Reviewing a nanobody against RaiA

A lysine on one of the target's helices stands out at this site, with two aromatic rings and an aspartate of the starting nanobody gathered around it. The target is ribosome-associated translation inhibitor RaiA from Deltaproteobacteria, possibly just one domain of it. All structures and binding outcomes here were computed, and none was measured.

Target sequence: MKLDIVFKEMESTEAIKQHIRERAEKLEPYIAPDEYVRVALEAKFKGQRHQAEIDWNCNLTKKNYHAKAEGHHLYTQIDEIFQKVLKQVHNNHKKTIDARRRSEPLKKIPAA

Starting nanobody: EVQLVESGGGLVQAGGSLRLSCVASGITVSDSFLAWYRQPPGNERDWVATIYRGSIFYADSVKGRFTVSRDNAKNTLYLQMNSLEPEDTATYYCWDFDNDIWGQGTLVTVSS

In silico complex, binder last:
């Protein structure tokens, strides 16, 4: 997968990026190597609140995987969005794999 | 089928130490993506630390004071808390990211 992280009204830090990469690792088996996972982080009210949002559009099935969370602790909001997407992925896991198999045999799906 | 049970909370004076335990069943702690969270009274849950494979990461507010460890033989995750301060007062939870399973929590109260 290709991970795109956007920071709005806040500084990016390696700590935040690493927190996101660790969670994204759990999604990697379900996402094609050329597909984008977009994570947008926004500080609101002078940093009193944070919003985290994740989006991935599966090109093969046209399924959208999306979650948003808002609260006072950014790292908690990041964990929430990844868990919400992981639940959506698990609910559709077999459908996503079956759609890739119908379009082409396994050898056309690149290893992660 | 997955269960997490926290213990070791209690009342401790500022500057003191406490070790929390999280006993797992239905998963293998050494292979799992696990986190410690805390929820101060009247507040949202706040991320404390993550352990996955050989990597351990801490929230800035606890770095140098808290240490995560595992005992694979007991299938148990630990949180060693040193130099405790009143702001560390919270219910502490362990969390399994993959299964979205929380323990019942253990209350830590740090008095001045």
């Amino acid at each position: 997968m290709k991970l795109d992280i956007v920071f709005k009204e806040m500084e990016s830090t390696e700590a935040i990026k690493q927190h996101i990469r660790e969670r994204a690792e759990k999604l990697e088996p379900y996402i094609a190597p050329d597909e984008y996972v977009r994570v947008a982080l926004e500080a609101k009210f002078k940093g009193q609140r944070h919003q985290a949002e994740i989006d991935w559009n599966c090109n093969l099935t046209k399924k959208n995987y999306h979650a948003k969370a808002e609260g006072h602790h950014l790292y908690t909001q990041i964990d929430e969005i990844f868990q919400k997407v992981l639940k959506q992925v698990h609910n559709n896991h077999k459908k996503t794999i079956d759609a890739r198999r119908r379009s082409e045999p396994l050898k056309k799906i690149p290893a992660a | 089928e997955v269960q997490l049970v926290e213990s070791g909370g209690g009342l401790v004076q500022a500057g003191g130490s406490l070790r929390l335990s999280c006993v797992a069943s239905g998963i293998t702690v050494s292979d799992s993506f696990l986190a410690w969270y805390r929820q101060p009274p009247g507040n949202e849950r706040d991320w404390v630390a993550t352990i996955y494979r050989g990597s351990i990461f801490y929230a800035d507010s606890v770095k140098g004071r808290f240490t995560v460890s595992r005992d694979n033989a007991k299938n148990t995750l630990y949180l060693q808390m040193n130099s405790l301060e009143p702001e560390d007062t919270a219910t502490y939870y362990c969390w399994d990211f993959d299964n979205d399973i929380w323990g019942q929590g253990t209350l830590v109260t740090v008095s001045s």

Residues are numbered sequentially along each chain, without an antibody numbering scheme. The lysine is target K26, on a largely helical, highly charged surface that the nanobody met with both its CDR loops and its framework. Each step made swaps in the current lead, initially the starting nanobody, and was judged against it.

The first step, R53I, replaced a CDR2 arginine that formed a salt bridge with target E25. Predicted affinity decreased sharply, and the model could not place the variant with confidence. Isoleucine has no charge to offer the glutamate, so the lost bridge was the likely cause.

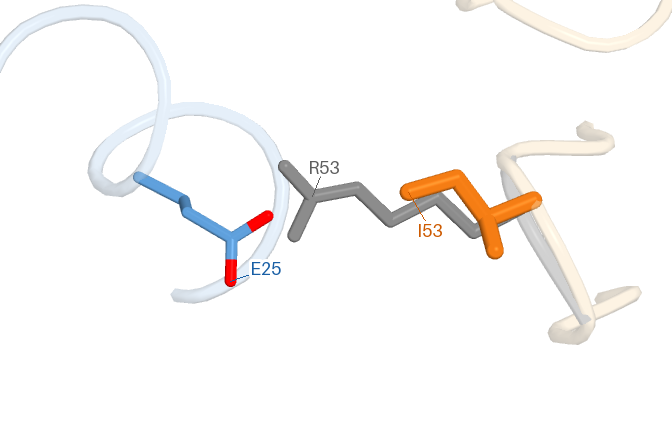
R53I beside target E25, with the old side chain gray, the new one orange and target residues blue. Throughout, dashed lines are the polar contacts of just the one model drawn; the text goes by what most predictions agree on, which may be fewer bonds.

F97D changed a CDR3 ring that lay against target R23, K26, F82, Q83 and L86. The variant was a much poorer predicted binder, with no dependable pose. Aspartate could in principle pair with the basic residues, but probably could not replace a ring covering their aliphatic stems and the hydrophobic F82 and L86.

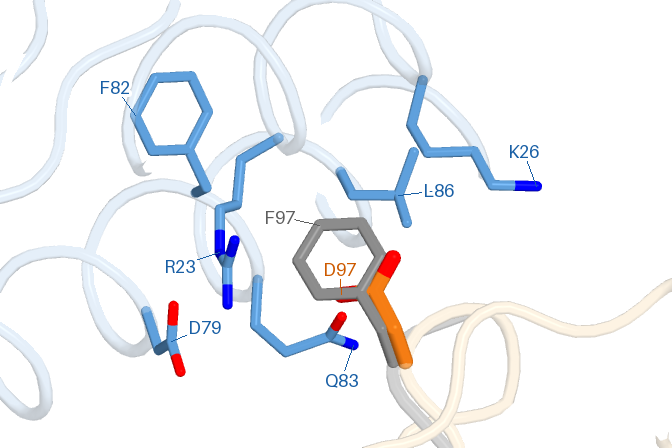
F97D among target R23, K26, F82, Q83 and L86.

R53F/F57W altered two CDR2 residues, the arginine paired with target E25 and a phenylalanine resting on target Q18 and E22. It came out behind in the prediction. The nanobody bound differently: F53 made no lasting contact, while W57 hydrogen-bonded to the backbone of target E28 and I31 and packed against P29, I31, A32, P33 and L60. These contacts apparently did not make up for leaving the original arrangement.

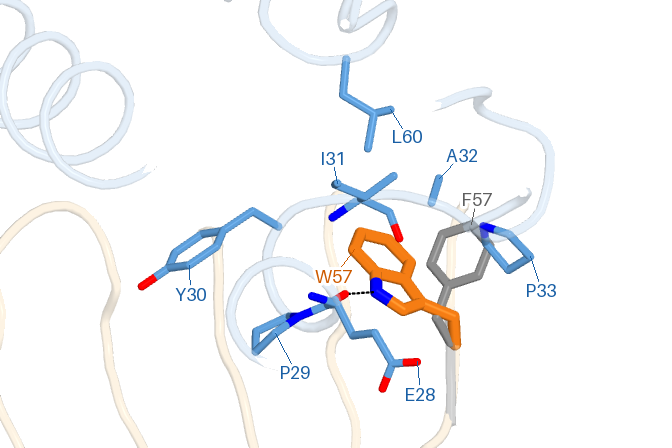
F57W with target E28, P29, I31, A32, P33 and L60.

F33D/W95D put acids in place of CDR1 F33, which touched target E22, R23 and K26, and CDR3 W95, which touched target D79 and Q83. Predicted affinity fell steeply, and no reliable complex emerged. Each swap removed a ring and brought negative charge toward a target acid, so either could have been responsible.

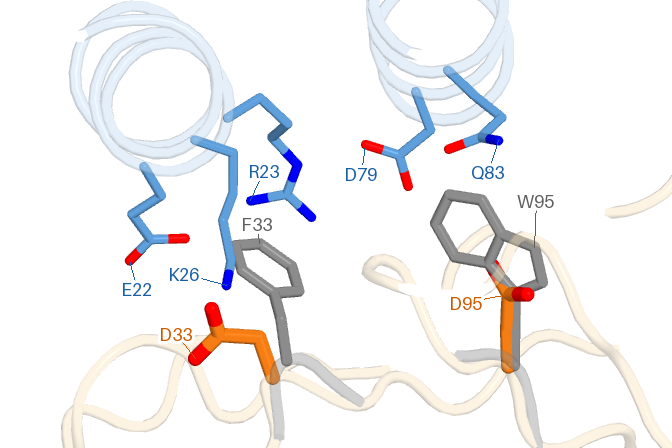
F33D/W95D near target E22, R23, K26, D79 and Q83.

R53D/F97L reversed the charge facing target E25 and put leucine where the ring had met target F82, L86 and their neighbours. This pair finished far behind in the prediction, its placement uncertain. Repulsion from E25 and thinner hydrophobic packing were both plausible causes.

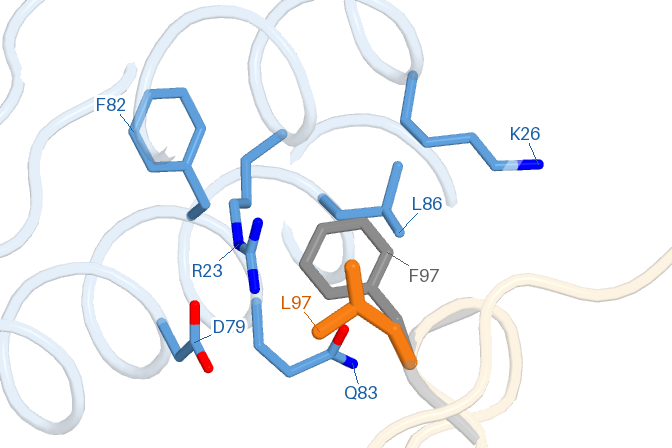
F97L facing target R23, K26, F82, Q83 and L86.

F57W/D100Y enlarged the ring on target Q18 and E22 and replaced a CDR3 aspartate that contacted target Q83 and formed a salt bridge with K87. The result was a far poorer predicted binder that lacked a credible pose. Tyrosine cannot keep that bridge, though the bulkier tryptophan may also have hurt.

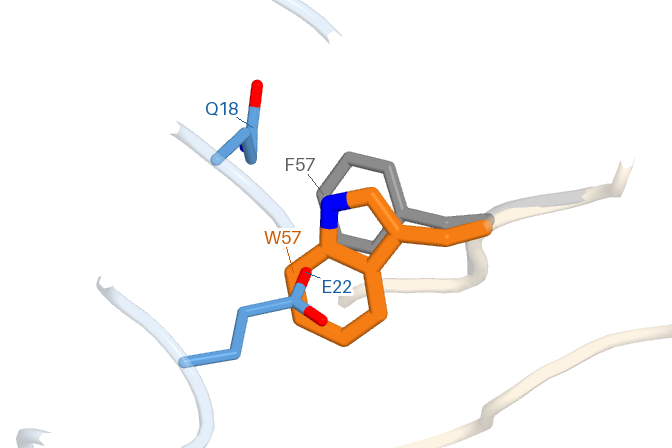
F57W next to target Q18 and E22.

D31T/R53K changed a CDR1 aspartate with no steady hold on the target, along with the arginine bridging to target E25. Predicted affinity increased, and this became the current lead. K53 kept the salt bridge, and T31 still made no consistent contact. The contacts therefore did not explain the gain, and neither swap could be credited alone, but lysine evidently served as a partner for E25.

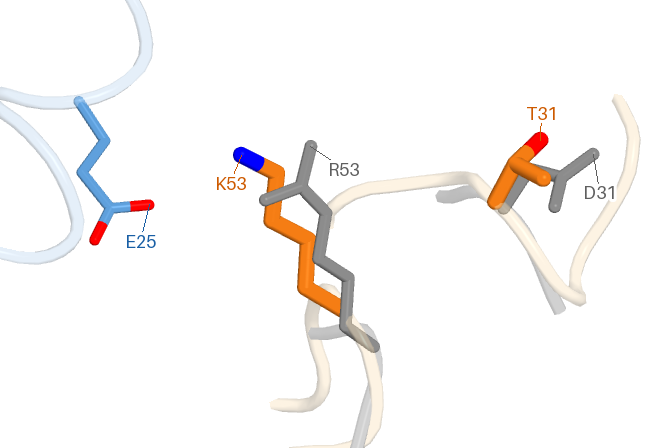
D31T/R53K, shown with target E25.

T50Q/D100Y replaced a CDR2 threonine hydrogen-bonded to target R23 and the aspartate paired with target K87. It trailed the current lead badly in the prediction, and the model found no convincing pose. Glutamine can hydrogen-bond but may have been too long here, and the K87 bridge was again forfeited.

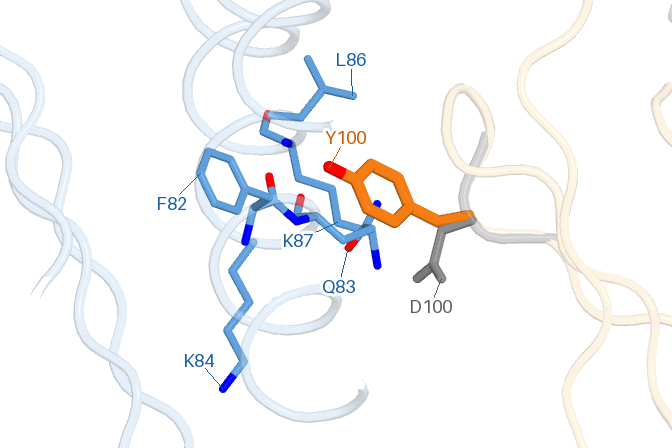
D100Y alongside target F82, Q83, K84, L86 and K87.

Y52F/K53A took the hydroxyl off a CDR2 tyrosine lying against target K26 and shortened the lysine paired with target E25. Predicted affinity dropped heavily, leaving the binding mode unresolved. Loss of the positive charge would fit the R53I result, although a role for the hydroxyl could not be excluded.

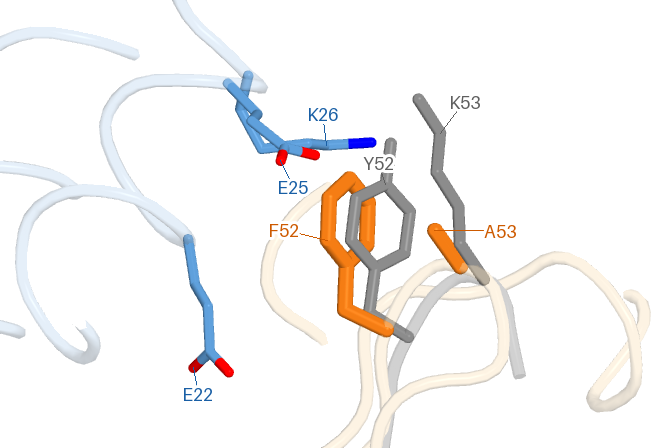
Y52F/K53A near target E22, E25 and K26.

D100Q, on its own, exchanged the aspartate touching target Q83 and K87 for a neutral amide. It was a much poorer predicted binder and could not be positioned reliably. Since glutamine is still polar, the charge pairing with K87 was probably what mattered, consistent with both variants carrying D100Y.

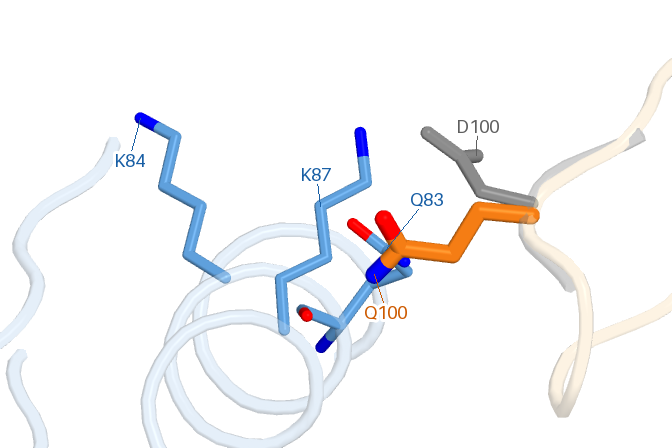
D100Q with target Q83, K84 and K87.

Y52W enlarged the ring that rested on target K26. The variant came out behind in the prediction. W52 still packed against K26 and even added a hydrogen bond to target E25, so the contacts offered no clear reason. The larger ring may simply have fitted less comfortably.

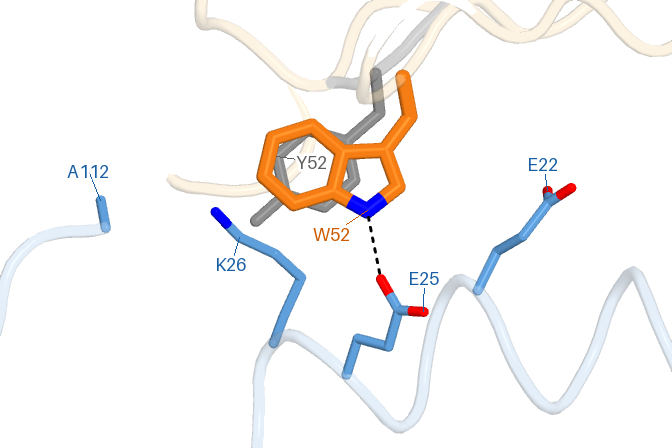
Y52W beside target E22, E25 and K26.

F97I placed a branched aliphatic side chain where phenylalanine had spanned target R23, K26, F82, Q83 and L86. Predicted affinity decreased greatly, with no trustworthy pose. Taken with the aspartate and leucine variants, this suggested that hydrophobicity alone was insufficient and that the patch needed the ring's reach and flat face.

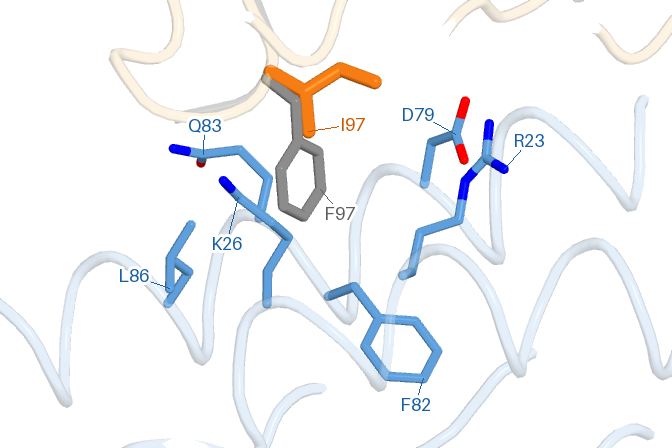
F97I among target R23, K26, F82, Q83 and L86.

T50I/D98K removed the hydroxyl bonded to target R23 and reversed the charge of a CDR3 aspartate that packed against target K26 in a salt bridge. The prediction put it far behind, without settling on a complex. One lysine facing another should repel, but the missing hydrogen bond could have contributed too.

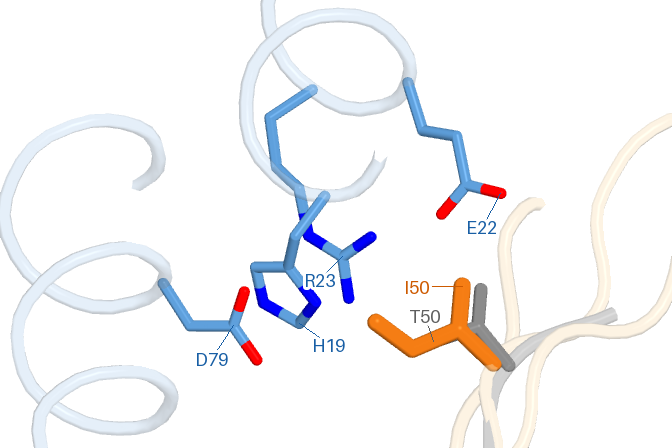
T50I near target H19, E22, R23 and D79.

T50Y changed only the threonine that hydrogen-bonded to target R23. This made a far poorer predicted binder, for which no pose was secure. Tyrosine carries its hydroxyl much farther from the backbone. Every replacement tried here was larger than threonine, so limited room was a reasonable inference.

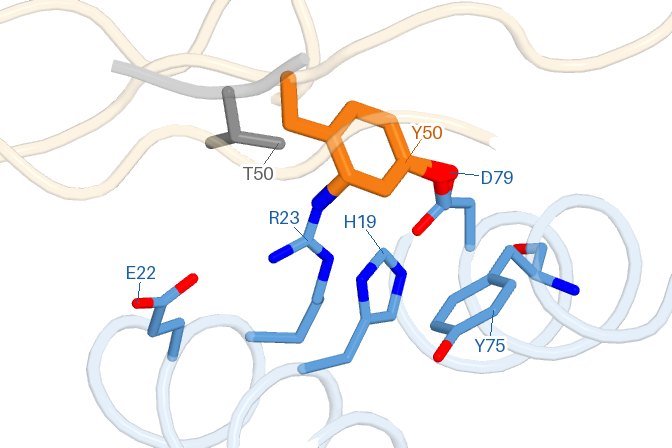
T50Y with target H19, E22, R23, Y75 and D79.

Y52I/F57L turned two CDR2 rings, one on target K26 and the other on target Q18 and E22, into aliphatic side chains. Predicted affinity declined steeply, and the docking became uncertain. Losing the flat surface against K26 may have been costly, but the two effects could not be separated.

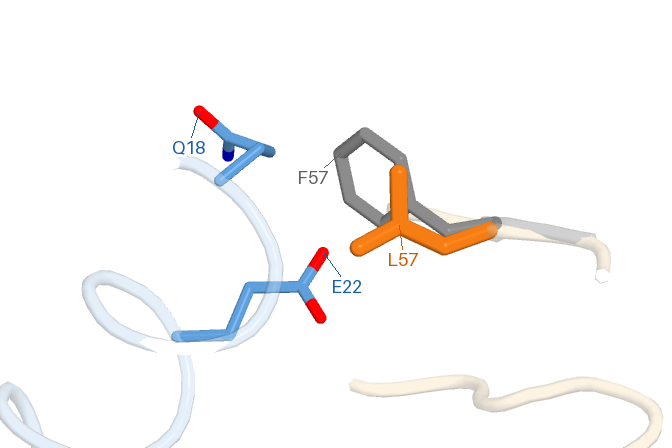
F57L beside target Q18 and E22.

F57T put a small polar residue in place of the ring on target Q18 and E22. It came out far ahead in the prediction and became the current lead. T57 only grazed E22, while binder S55 gained a hydrogen bond to that glutamate. The ring had probably been crowding a polar spot, and removing it may have let the loop settle closer.

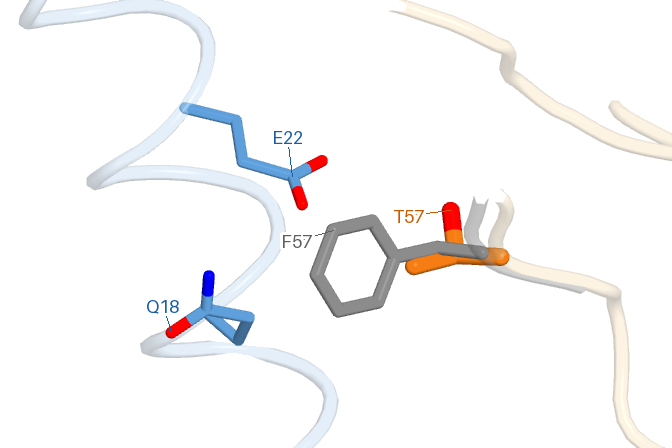
F57T near target Q18 and E22.

T57Y introduced a hydroxyl-bearing ring where threonine had made only glancing contact with target E22. Predicted affinity decreased sharply. Y57 did pack against E22, yet as with phenylalanine, more contact went with a weaker prediction. This supported the idea that small size, more than just a hydroxyl, suited the position.

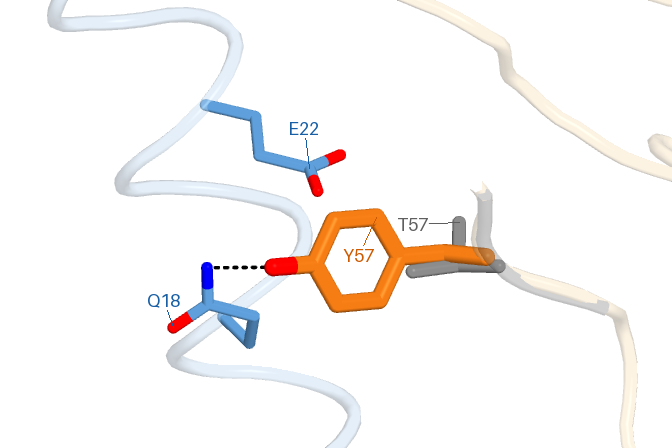
T57Y facing target Q18 and E22.

The best design overall carried D31T/R53K/F57T. It was a far better predicted binder than the starting nanobody, and its interface was modelled with confidence.

Final nanobody: EVQLVESGGGLVQAGGSLRLSCVASGITVSTSFLAWYRQPPGNERDWVATIYKGSITYADSVKGRFTVSRDNAKNTLYLQMNSLEPEDTATYYCWDFDNDIWGQGTLVTVSS

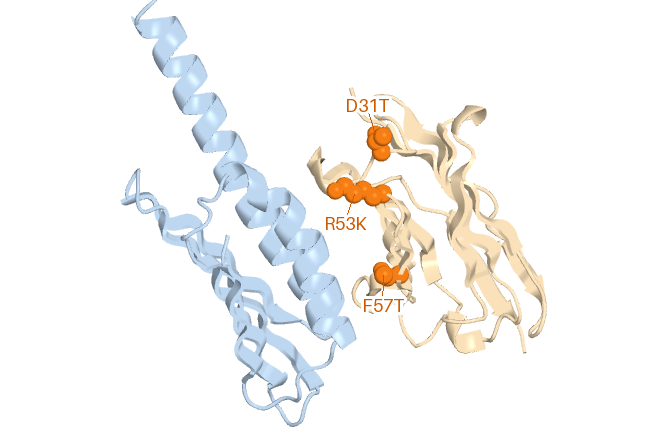
The whole final complex, with the target pale blue, the binder pale orange and side chains that differ from the start as orange spheres.

The predictions favor a binder with phenylalanine at 97, spanning target R23 and K26 on one side and F82, Q83 and L86 on the other, and matched charges around it. That means a positive residue at binder 53 for target E25 and aspartate at 100 for target K87. Aspartate at 98 for target K26 also looks worth keeping, though it was changed only in a pair, as were the binder's F33 and W95 rings. In CDR2, the predictions favor threonine at 50 for target R23, tyrosine at 52 against target K26, and a small polar residue at 57 that leaves S55 free to bond with target E22.

The framework supplied the rest of the interface and was never varied: binder Y37 met target T76 and D79, E44 met G71 and H72, R45 met T76, D46 met H73, and W47 met H19 and Y75. On this evidence, avoid neutralizing or reversing the paired charges, replacing the ring at binder 97, or putting bulk at 50 and 57. Enlarging a side chain to gain contacts, as at 52, did not by itself improve predicted affinity.